Mutating a nanobody against DNA polymerase mu

The target, DNA polymerase mu from Theria, numbered sequentially: GTPPSTRFPGVAIYLVEPRMGRSRRAFLTGLARSKGFRVLDACSSEATHVVMEETSAEEAVSWQERRMAAAPPGCTPPALLDISWLTESLGAGQPVPVECRHRLE

The starting nanobody, also numbered sequentially rather than by an antibody scheme: QVQLQESGGGLVQAGGSLRLSCAASGSTSGIDLMGWYRQAPGKEREFVAGILRVGLANYADSVKGRFTISRDNDTVYLQMNSLKPEDTAVYYCAAVERRTSYYAEDPEYWGQGTQVTVSS

Predicted structure:
Amino acid sequence: GTPPSTRFPGVAIYLVEPRMGRSRRAFLTGLARSKGFRVLDACSSEATHVVMEETSAEEAVSWQERRMAAAPPGCTPPALLDISWLTESLGAGQPVPVECRHRLE
Amino acid sequence: QVQLQESGGGLVQAGGSLRLSCAASGSTSGIDLMGWYRQAPGKEREFVAGILRVGLANYADSVKGRFTISRDNDTVYLQMNSLKPEDTAVYYCAAVERRTSYYAEDPEYWGQGTQVTVSS
């Protein structure tokens, strides 16, 4: 669902399980929402930033290929990002620019 | 195996302060998230505060502005100021493995708990 007070248009975050685990994912979700980020409860076409932890480029690409195989043609795929993009953005209190070091692909 | 050892609980008057400590020992390299939960008699255990190795912290609404969590390597601290009788509970240190099972709903490691009692 859409949180009532999000601050960053164009940023919709999805945190991928299972490497993150439920307790850790809940903590990061709560912290991100407290800073005004929009965090999705489920993976959907609204996602712009898909965040994974301890995930190889190969694993990330395979995940995205499975998701995009079910997507409507012409859908823009989200950025596939390491957890570092999220922790840096939380430290800054706003989304940081996506850099090569954040990208899993 | 990770062991968590809490200290610092006790009896204090309303408006007072306490500082809890929790030292983690053992195979701690996989622990990123550490924090505190509390359980009052007859109530469910509830989240109080948590902190990542990088220093990012979050708090339950009921303690924001009064409690501060901090961390030095594998030791976490909870500074509790402006204590109220409703803060009376057993406080548990908890730690979360980075590579937990998908089905793990709770932190993997818990301390034995330390009693905090706030009298009016």

All structures and effects on binding described here were predicted by computation, not measured.

The first trial combined Leu56Arg and Tyr102Phe in the binder, and predicted binding was far worse than that of the reference, the best design so far and here the starting one. Leu56 in CDR2 had nestled against the target's Leu31, Thr87 and Leu90, and Tyr102 in CDR3 against its Glu17 and Pro18. The variant could not be placed reliably. A charge on that largely nonpolar patch was a plausible cause, although the lost tyrosine hydroxyl may also have mattered.

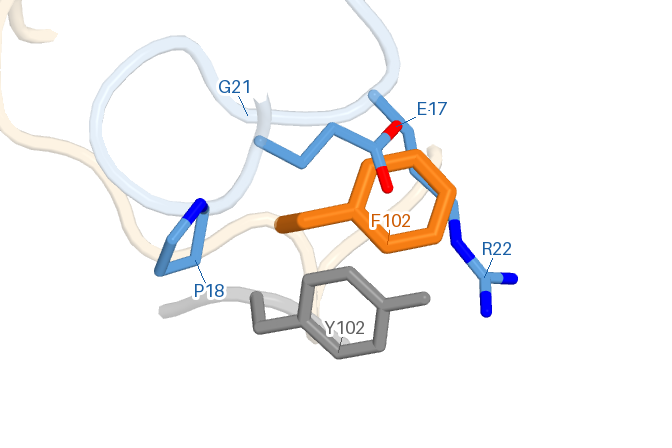
Tyr102Phe, overlaid on the earlier design's pose near target Glu17, Pro18, Gly21 and Arg22, with the old side chain gray, the new one orange and target residues blue. Each close-up shows one of several predicted models, with close polar atoms joined by dashes; the text goes by what most predictions agree on, which may be fewer bonds.

Ile51Val and Asn58Glu, both in CDR2, were evaluated next, and the prediction was unfavorable. Binder residue 51 only grazed the target's Phe27 in either form. Glu58 kept the asparagine's contacts with target Phe27 and Leu31 and added Gly30, but brought a charge to a hydrophobic surface, which may have been costly. Elsewhere, the binder's Arg98 lost its salt bridge to target Glu53 and its packing on Glu53 and Glu54.

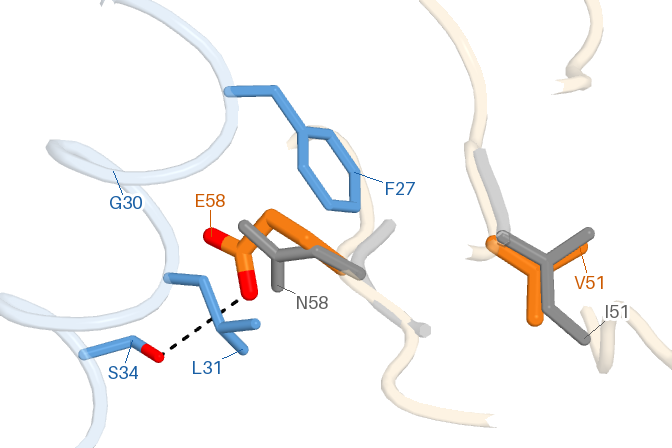
Asn58Glu and Ile51Val with target Phe27, Gly30, Leu31 and Ser34.

Following Leu52Phe and Ala104Ser, the complex showed severely impaired binding in the model. The binder's Leu52 had rested on target Phe27, while Ala104 had only brushed Arg22 and Ser23. No dependable structure emerged. The larger ring may have crowded Phe27, but the two mutations were not separated.

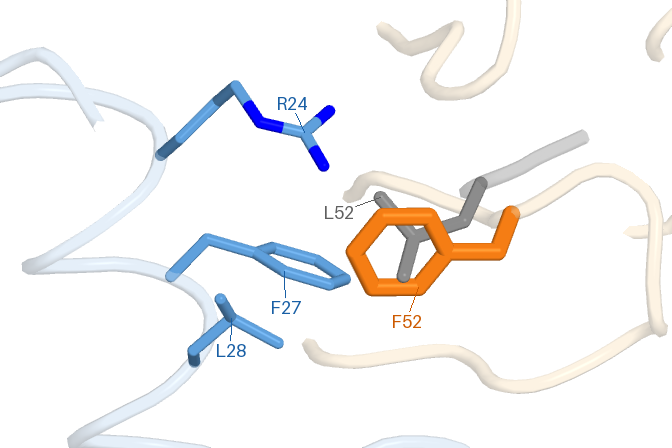
Leu52Phe with target Arg24, Phe27 and Leu28.

With Leu33Lys alone, the predicted interaction was undermined. Leu33 in CDR1 had also leaned on the target's Phe27, and the variant's position on the target was uncertain. The site probably needed leucine's compact, branched shape, and a flexible, charged lysine near the target's Arg24 was a poor substitute.

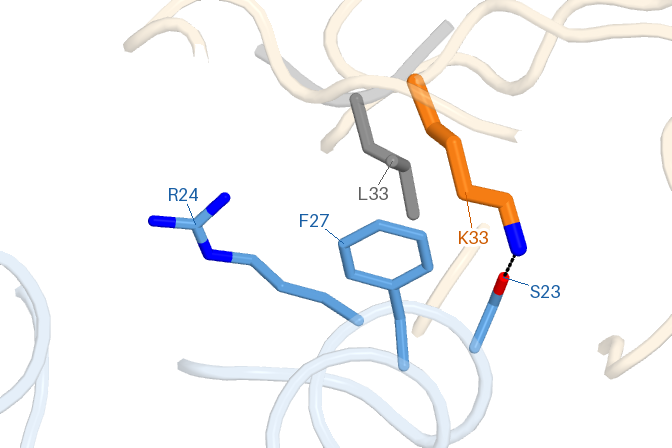
Leu33Lys with target Ser23, Arg24 and Phe27.

The predicted affinity conferred by Asp32Leu and Asp106Glu trailed that of the reference. Asp32 in CDR1 had formed a salt bridge with the target's Arg24, despite lying near the like-charged Glu53. Leu32 still packed on Arg24 and made a backbone hydrogen bond to it, but could not pair with its charge. Binder residue 106 stayed in only faint contact with target Ser23, and the binder's Arg98 lost its hold on Glu53. The missing salt bridges were a likely cost.

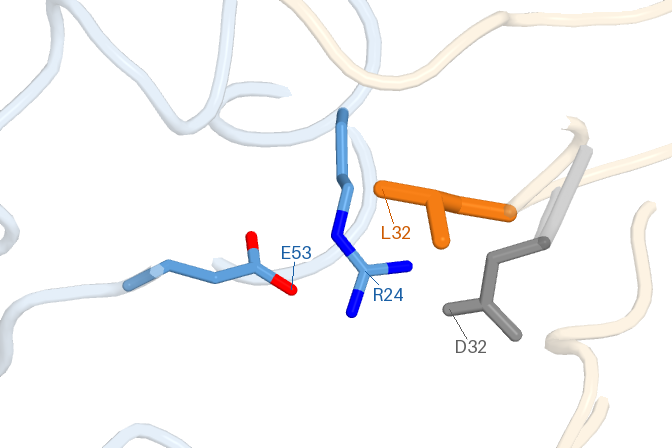
Asp32Leu with target Arg24 and Glu53.

The variant carrying Leu52Glu and Arg99Asn was predicted to be a weaker binder. Glu52 stayed against the target's Phe27 and gained a salt bridge to Arg24, but the binder's framework residue Phe47 came away from Phe27. Asn99 had no lasting contact, whereas Arg99 had paired with target Glu54. The new salt bridge apparently did not make up for these losses.

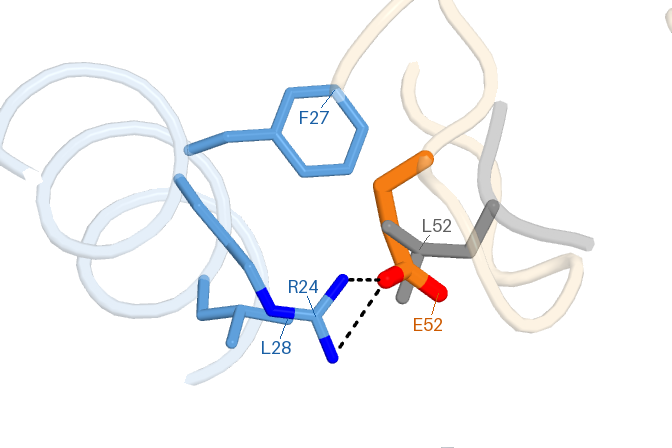
Leu52Glu with target Arg24, Phe27 and Leu28.

Predicted binding after Asp32Trp and Thr100Tyr was far worse than that of the reference. Tryptophan removed the acid that had paired with target Arg24, and tyrosine replaced a CDR3 threonine that had skimmed target Pro18, Met20 and Gly21. Without a trustworthy model of the complex, neither the lost charge nor the added bulk could be singled out.

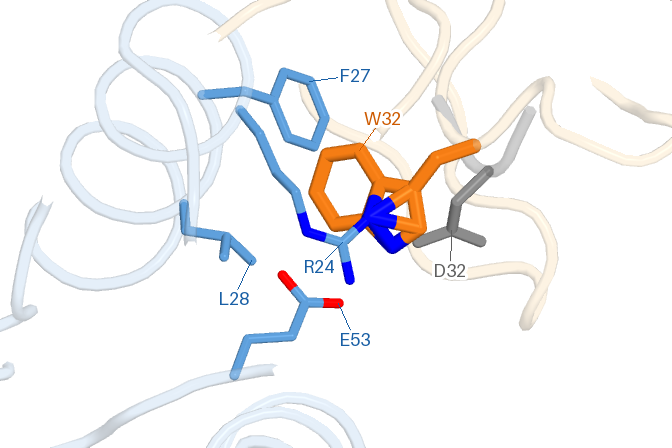
Asp32Trp with target Arg24, Phe27, Leu28 and Glu53.

Glu105Lys was evaluated on its own, and the prediction was neutral. Glu105 in CDR3 had made a salt bridge with the target's Arg22 and a backbone hydrogen bond to Ser23. Lys105 made no stable contact, and the binder's Arg99 also lost its salt bridge to Glu54. These pairings seemed to contribute little, perhaps because water competes well for exposed charges. With no gain, the reference was retained.

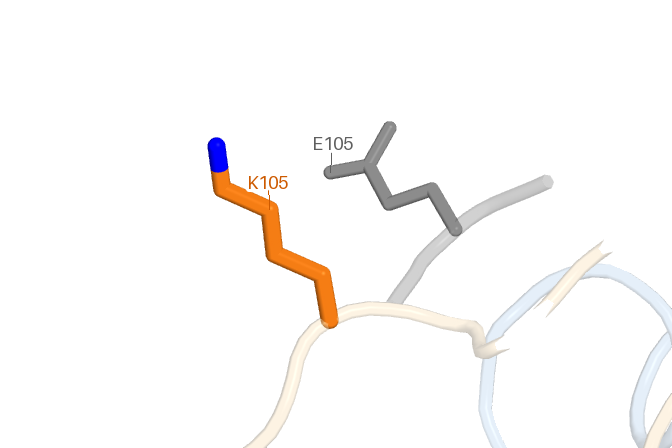
Glu105Lys, with the old binder overlaid on the new pose and no target residue near enough to be drawn.

Following Gly50Thr and Asn58Thr, modelled binding was greatly impaired. In CDR2, Gly50 had lain just within reach of the target's Phe27, and Asn58 against Phe27 and Leu31. The variant had no well-defined binding position. Glycine may have left room that Phe27 needed, though a branched threonine at 58 could also have disturbed the fit.

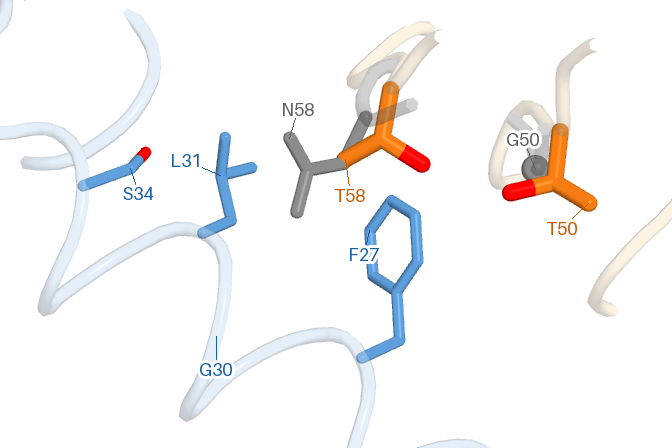
Asn58Thr and Gly50Thr with target Phe27, Gly30, Leu31 and Ser34.

Arg99Pro reinforced the predicted interaction, and this variant became the reference. Arg99 had paired with the target's Glu54 but sat close to the positive Arg19. Pro99 instead packed on Arg19 and Gly21. The binder's Asp106 now met target Gly21 and hydrogen-bonded to the backbone of Arg22 and Ser23, while Arg98 lost its packing on Glu53 and Glu54, and Glu105 its hydrogen bond to Ser23. Because proline restricts the backbone, it may have held CDR3 in a shape suited to this stretch of the target, besides removing a repulsion.

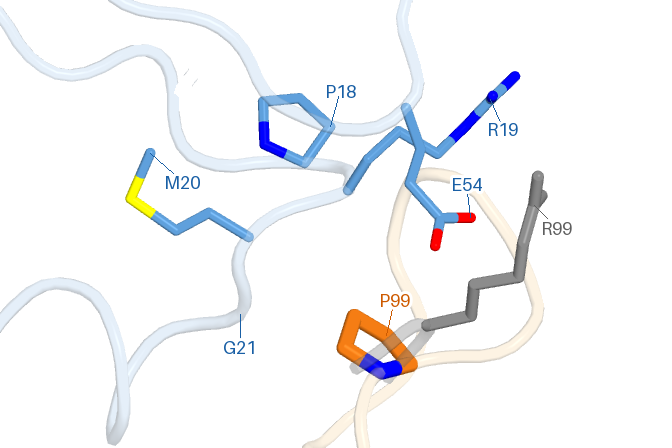
Arg99Pro with target Pro18, Arg19, Met20, Gly21 and Glu54.

The predicted affinity conferred by Arg98Lys and Tyr102Glu exceeded that of the reference, and both were carried forward. Lys98 preserved the salt bridges to the target's Glu53 and Glu54 and added packing on Arg24, despite their like charges. Glu102 only grazed target Pro18 and Arg19, whereas the tyrosine had lain against Pro18. The slimmer lysine may have fitted better, or the acid may have suited the basic surroundings; the trial could not distinguish them.

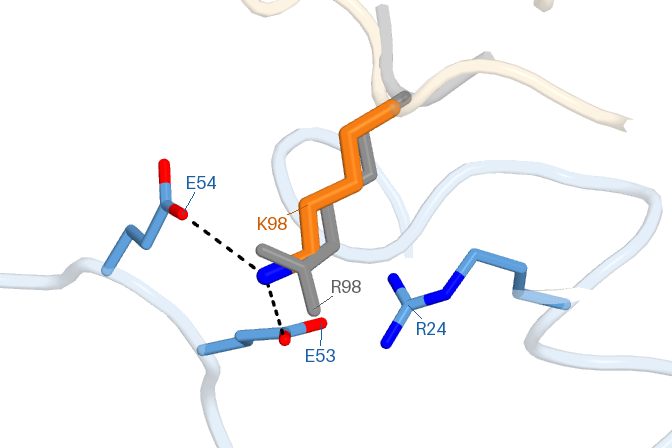
Arg98Lys with target Arg24, Glu53 and Glu54.

The Ser101Asp variant was predicted to bind about as well as the reference and was not kept. Both serine and aspartate made only glancing contact with the target's Pro18, so this CDR3 position probably lay too far out for a new charge to matter.

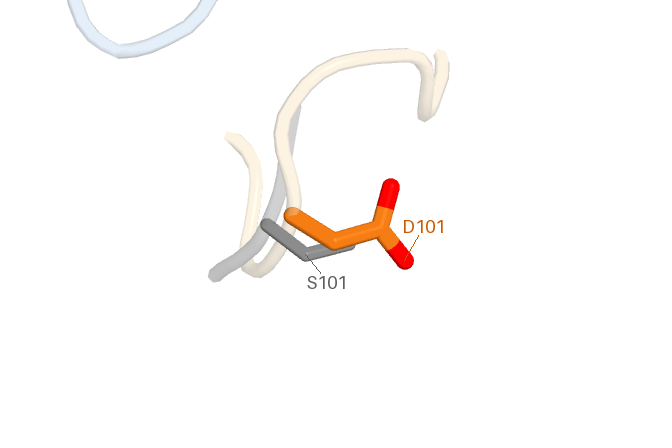
Ser101Asp, with no target residue near enough to be drawn.

Predicted binding after Ser101Ala and Glu102Gly was on par with that of the reference, which stayed in place. Both new residues only skimmed the target's Arg19, and the binder's Ala104 gained a hydrogen bond between its backbone and that of target Arg22. That the acid at 102 could be removed suggested it was not essential.

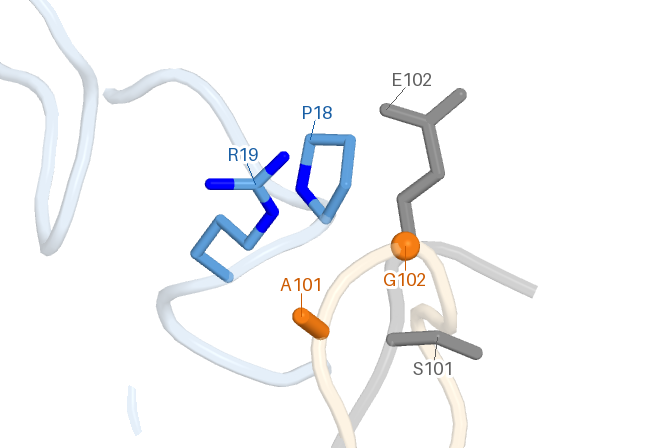
Glu102Gly and Ser101Ala with target Pro18 and Arg19.

Leu33Met was evaluated next, and the prediction was strongly unfavorable. In the reference, the binder's Leu33 packed on both Arg24 and Phe27 of the target, but methionine kept only Phe27. That loss hardly explained so large a drop. Together with the lysine result, it suggested that leucine's shape mattered and that hydrophobicity alone was not enough.

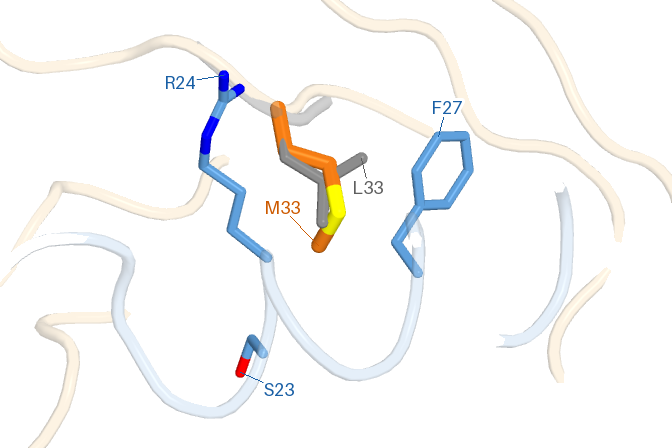
Leu33Met with target Ser23, Arg24 and Phe27.

Following Gly30Arg and Glu108Ile, the complex showed improved predicted binding, and this variant became the reference. Gly30 in the binder's CDR1 had made no lasting contact, whereas Arg30 reached the target's Glu54 and formed a salt bridge. Ile108 gave up the glutamate's hydrogen bond to target Ser23 and scarcely touched it, but the binder's Asp106 gained one to that residue. The binder's Lys98 also no longer lay close to the charge of Arg24. The new charge pair and the rearrangement at Ser23 could each have helped.

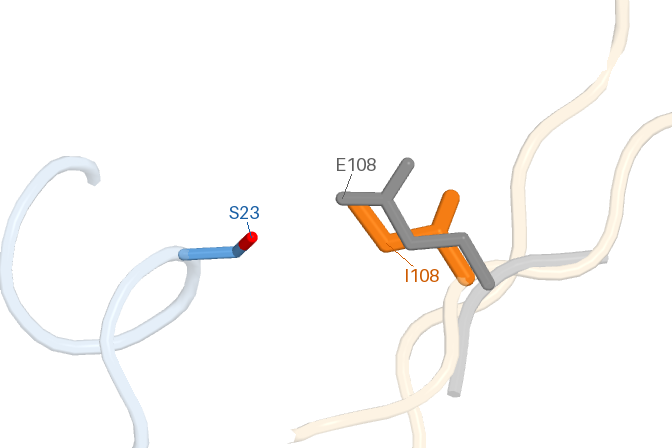
Glu108Ile with target Ser23.

With Gly50Leu and Pro99Met, the predicted interaction was severely undermined, and neither was kept. Leu50 packed on the target's Phe27, but the binder's Phe47, Leu56 and Val96 lost their packing on target Phe27, Leu31 and Ser23, respectively. Met99 only brushed target Pro18 and Gly21, where proline had fitted against Arg19, Met20 and Gly21, and the binder's Lys98 again approached the charge of Arg24. Leucine may have wedged the surfaces apart, and methionine may have loosened the loop.

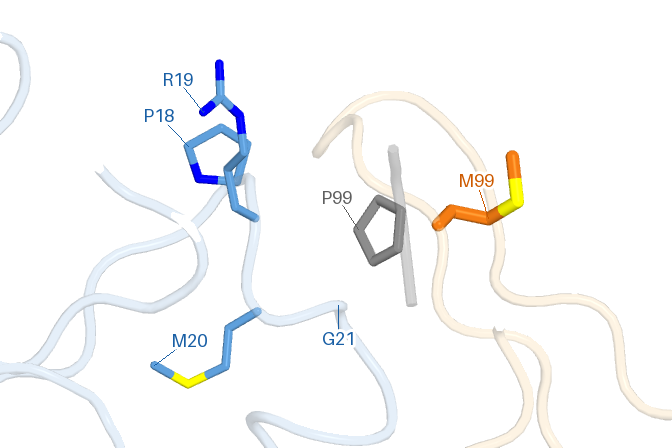
Pro99Met with target Pro18, Arg19, Met20 and Gly21.

The best design carried Gly30Arg, Arg98Lys, Arg99Pro, Tyr102Glu and Glu108Ile. It was predicted to bind far better than the starting nanobody, with a confidently modelled interface. Its sequence was: QVQLQESGGGLVQAGGSLRLSCAASGSTSRIDLMGWYRQAPGKEREFVAGILRVGLANYADSVKGRFTISRDNDTVYLQMNSLKPEDTAVYYCAAVEKPTSEYAEDPIYWGQGTQVTVSS

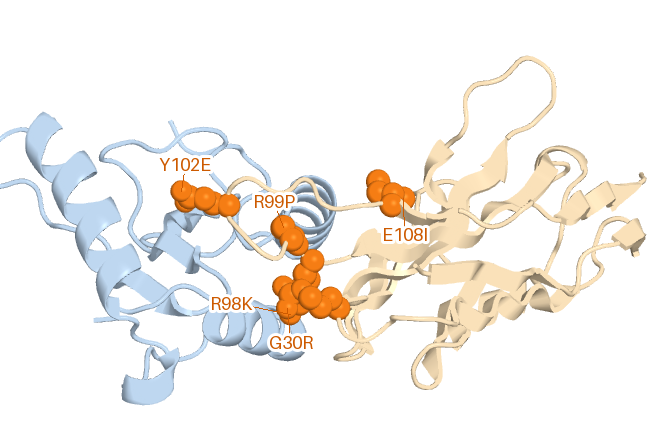
The whole final complex, with the target pale blue, the binder pale orange and the side chains that differ from the start as orange spheres.

Overall, the predictions favored a close fit around the target's helical Phe27 and Leu31, supplied by binder Leu33, Phe47, Leu52, Leu56 and Asn58, with Leu56 extending to target Thr87 and Leu90 and Gly50 leaving room. Every variant that added charge or bulk to this group fared worse, although only position 33 was tested alone.

Beside that patch, the predictions favored complementary charges: binder Asp32 for the target's Arg24, Lys98 for Glu53 and Glu54, and Arg30 for Glu54. Along target residues 19 to 24, they favored a rigid proline at binder position 99, nonpolar packing from Val96 and hydrogen bonds from Asp106. Binder positions 101, 102 and 105 appeared more tolerant. The changes to avoid were replacing Leu33, crowding Phe27, putting charges on the hydrophobic patch, and giving up Asp32 or Pro99.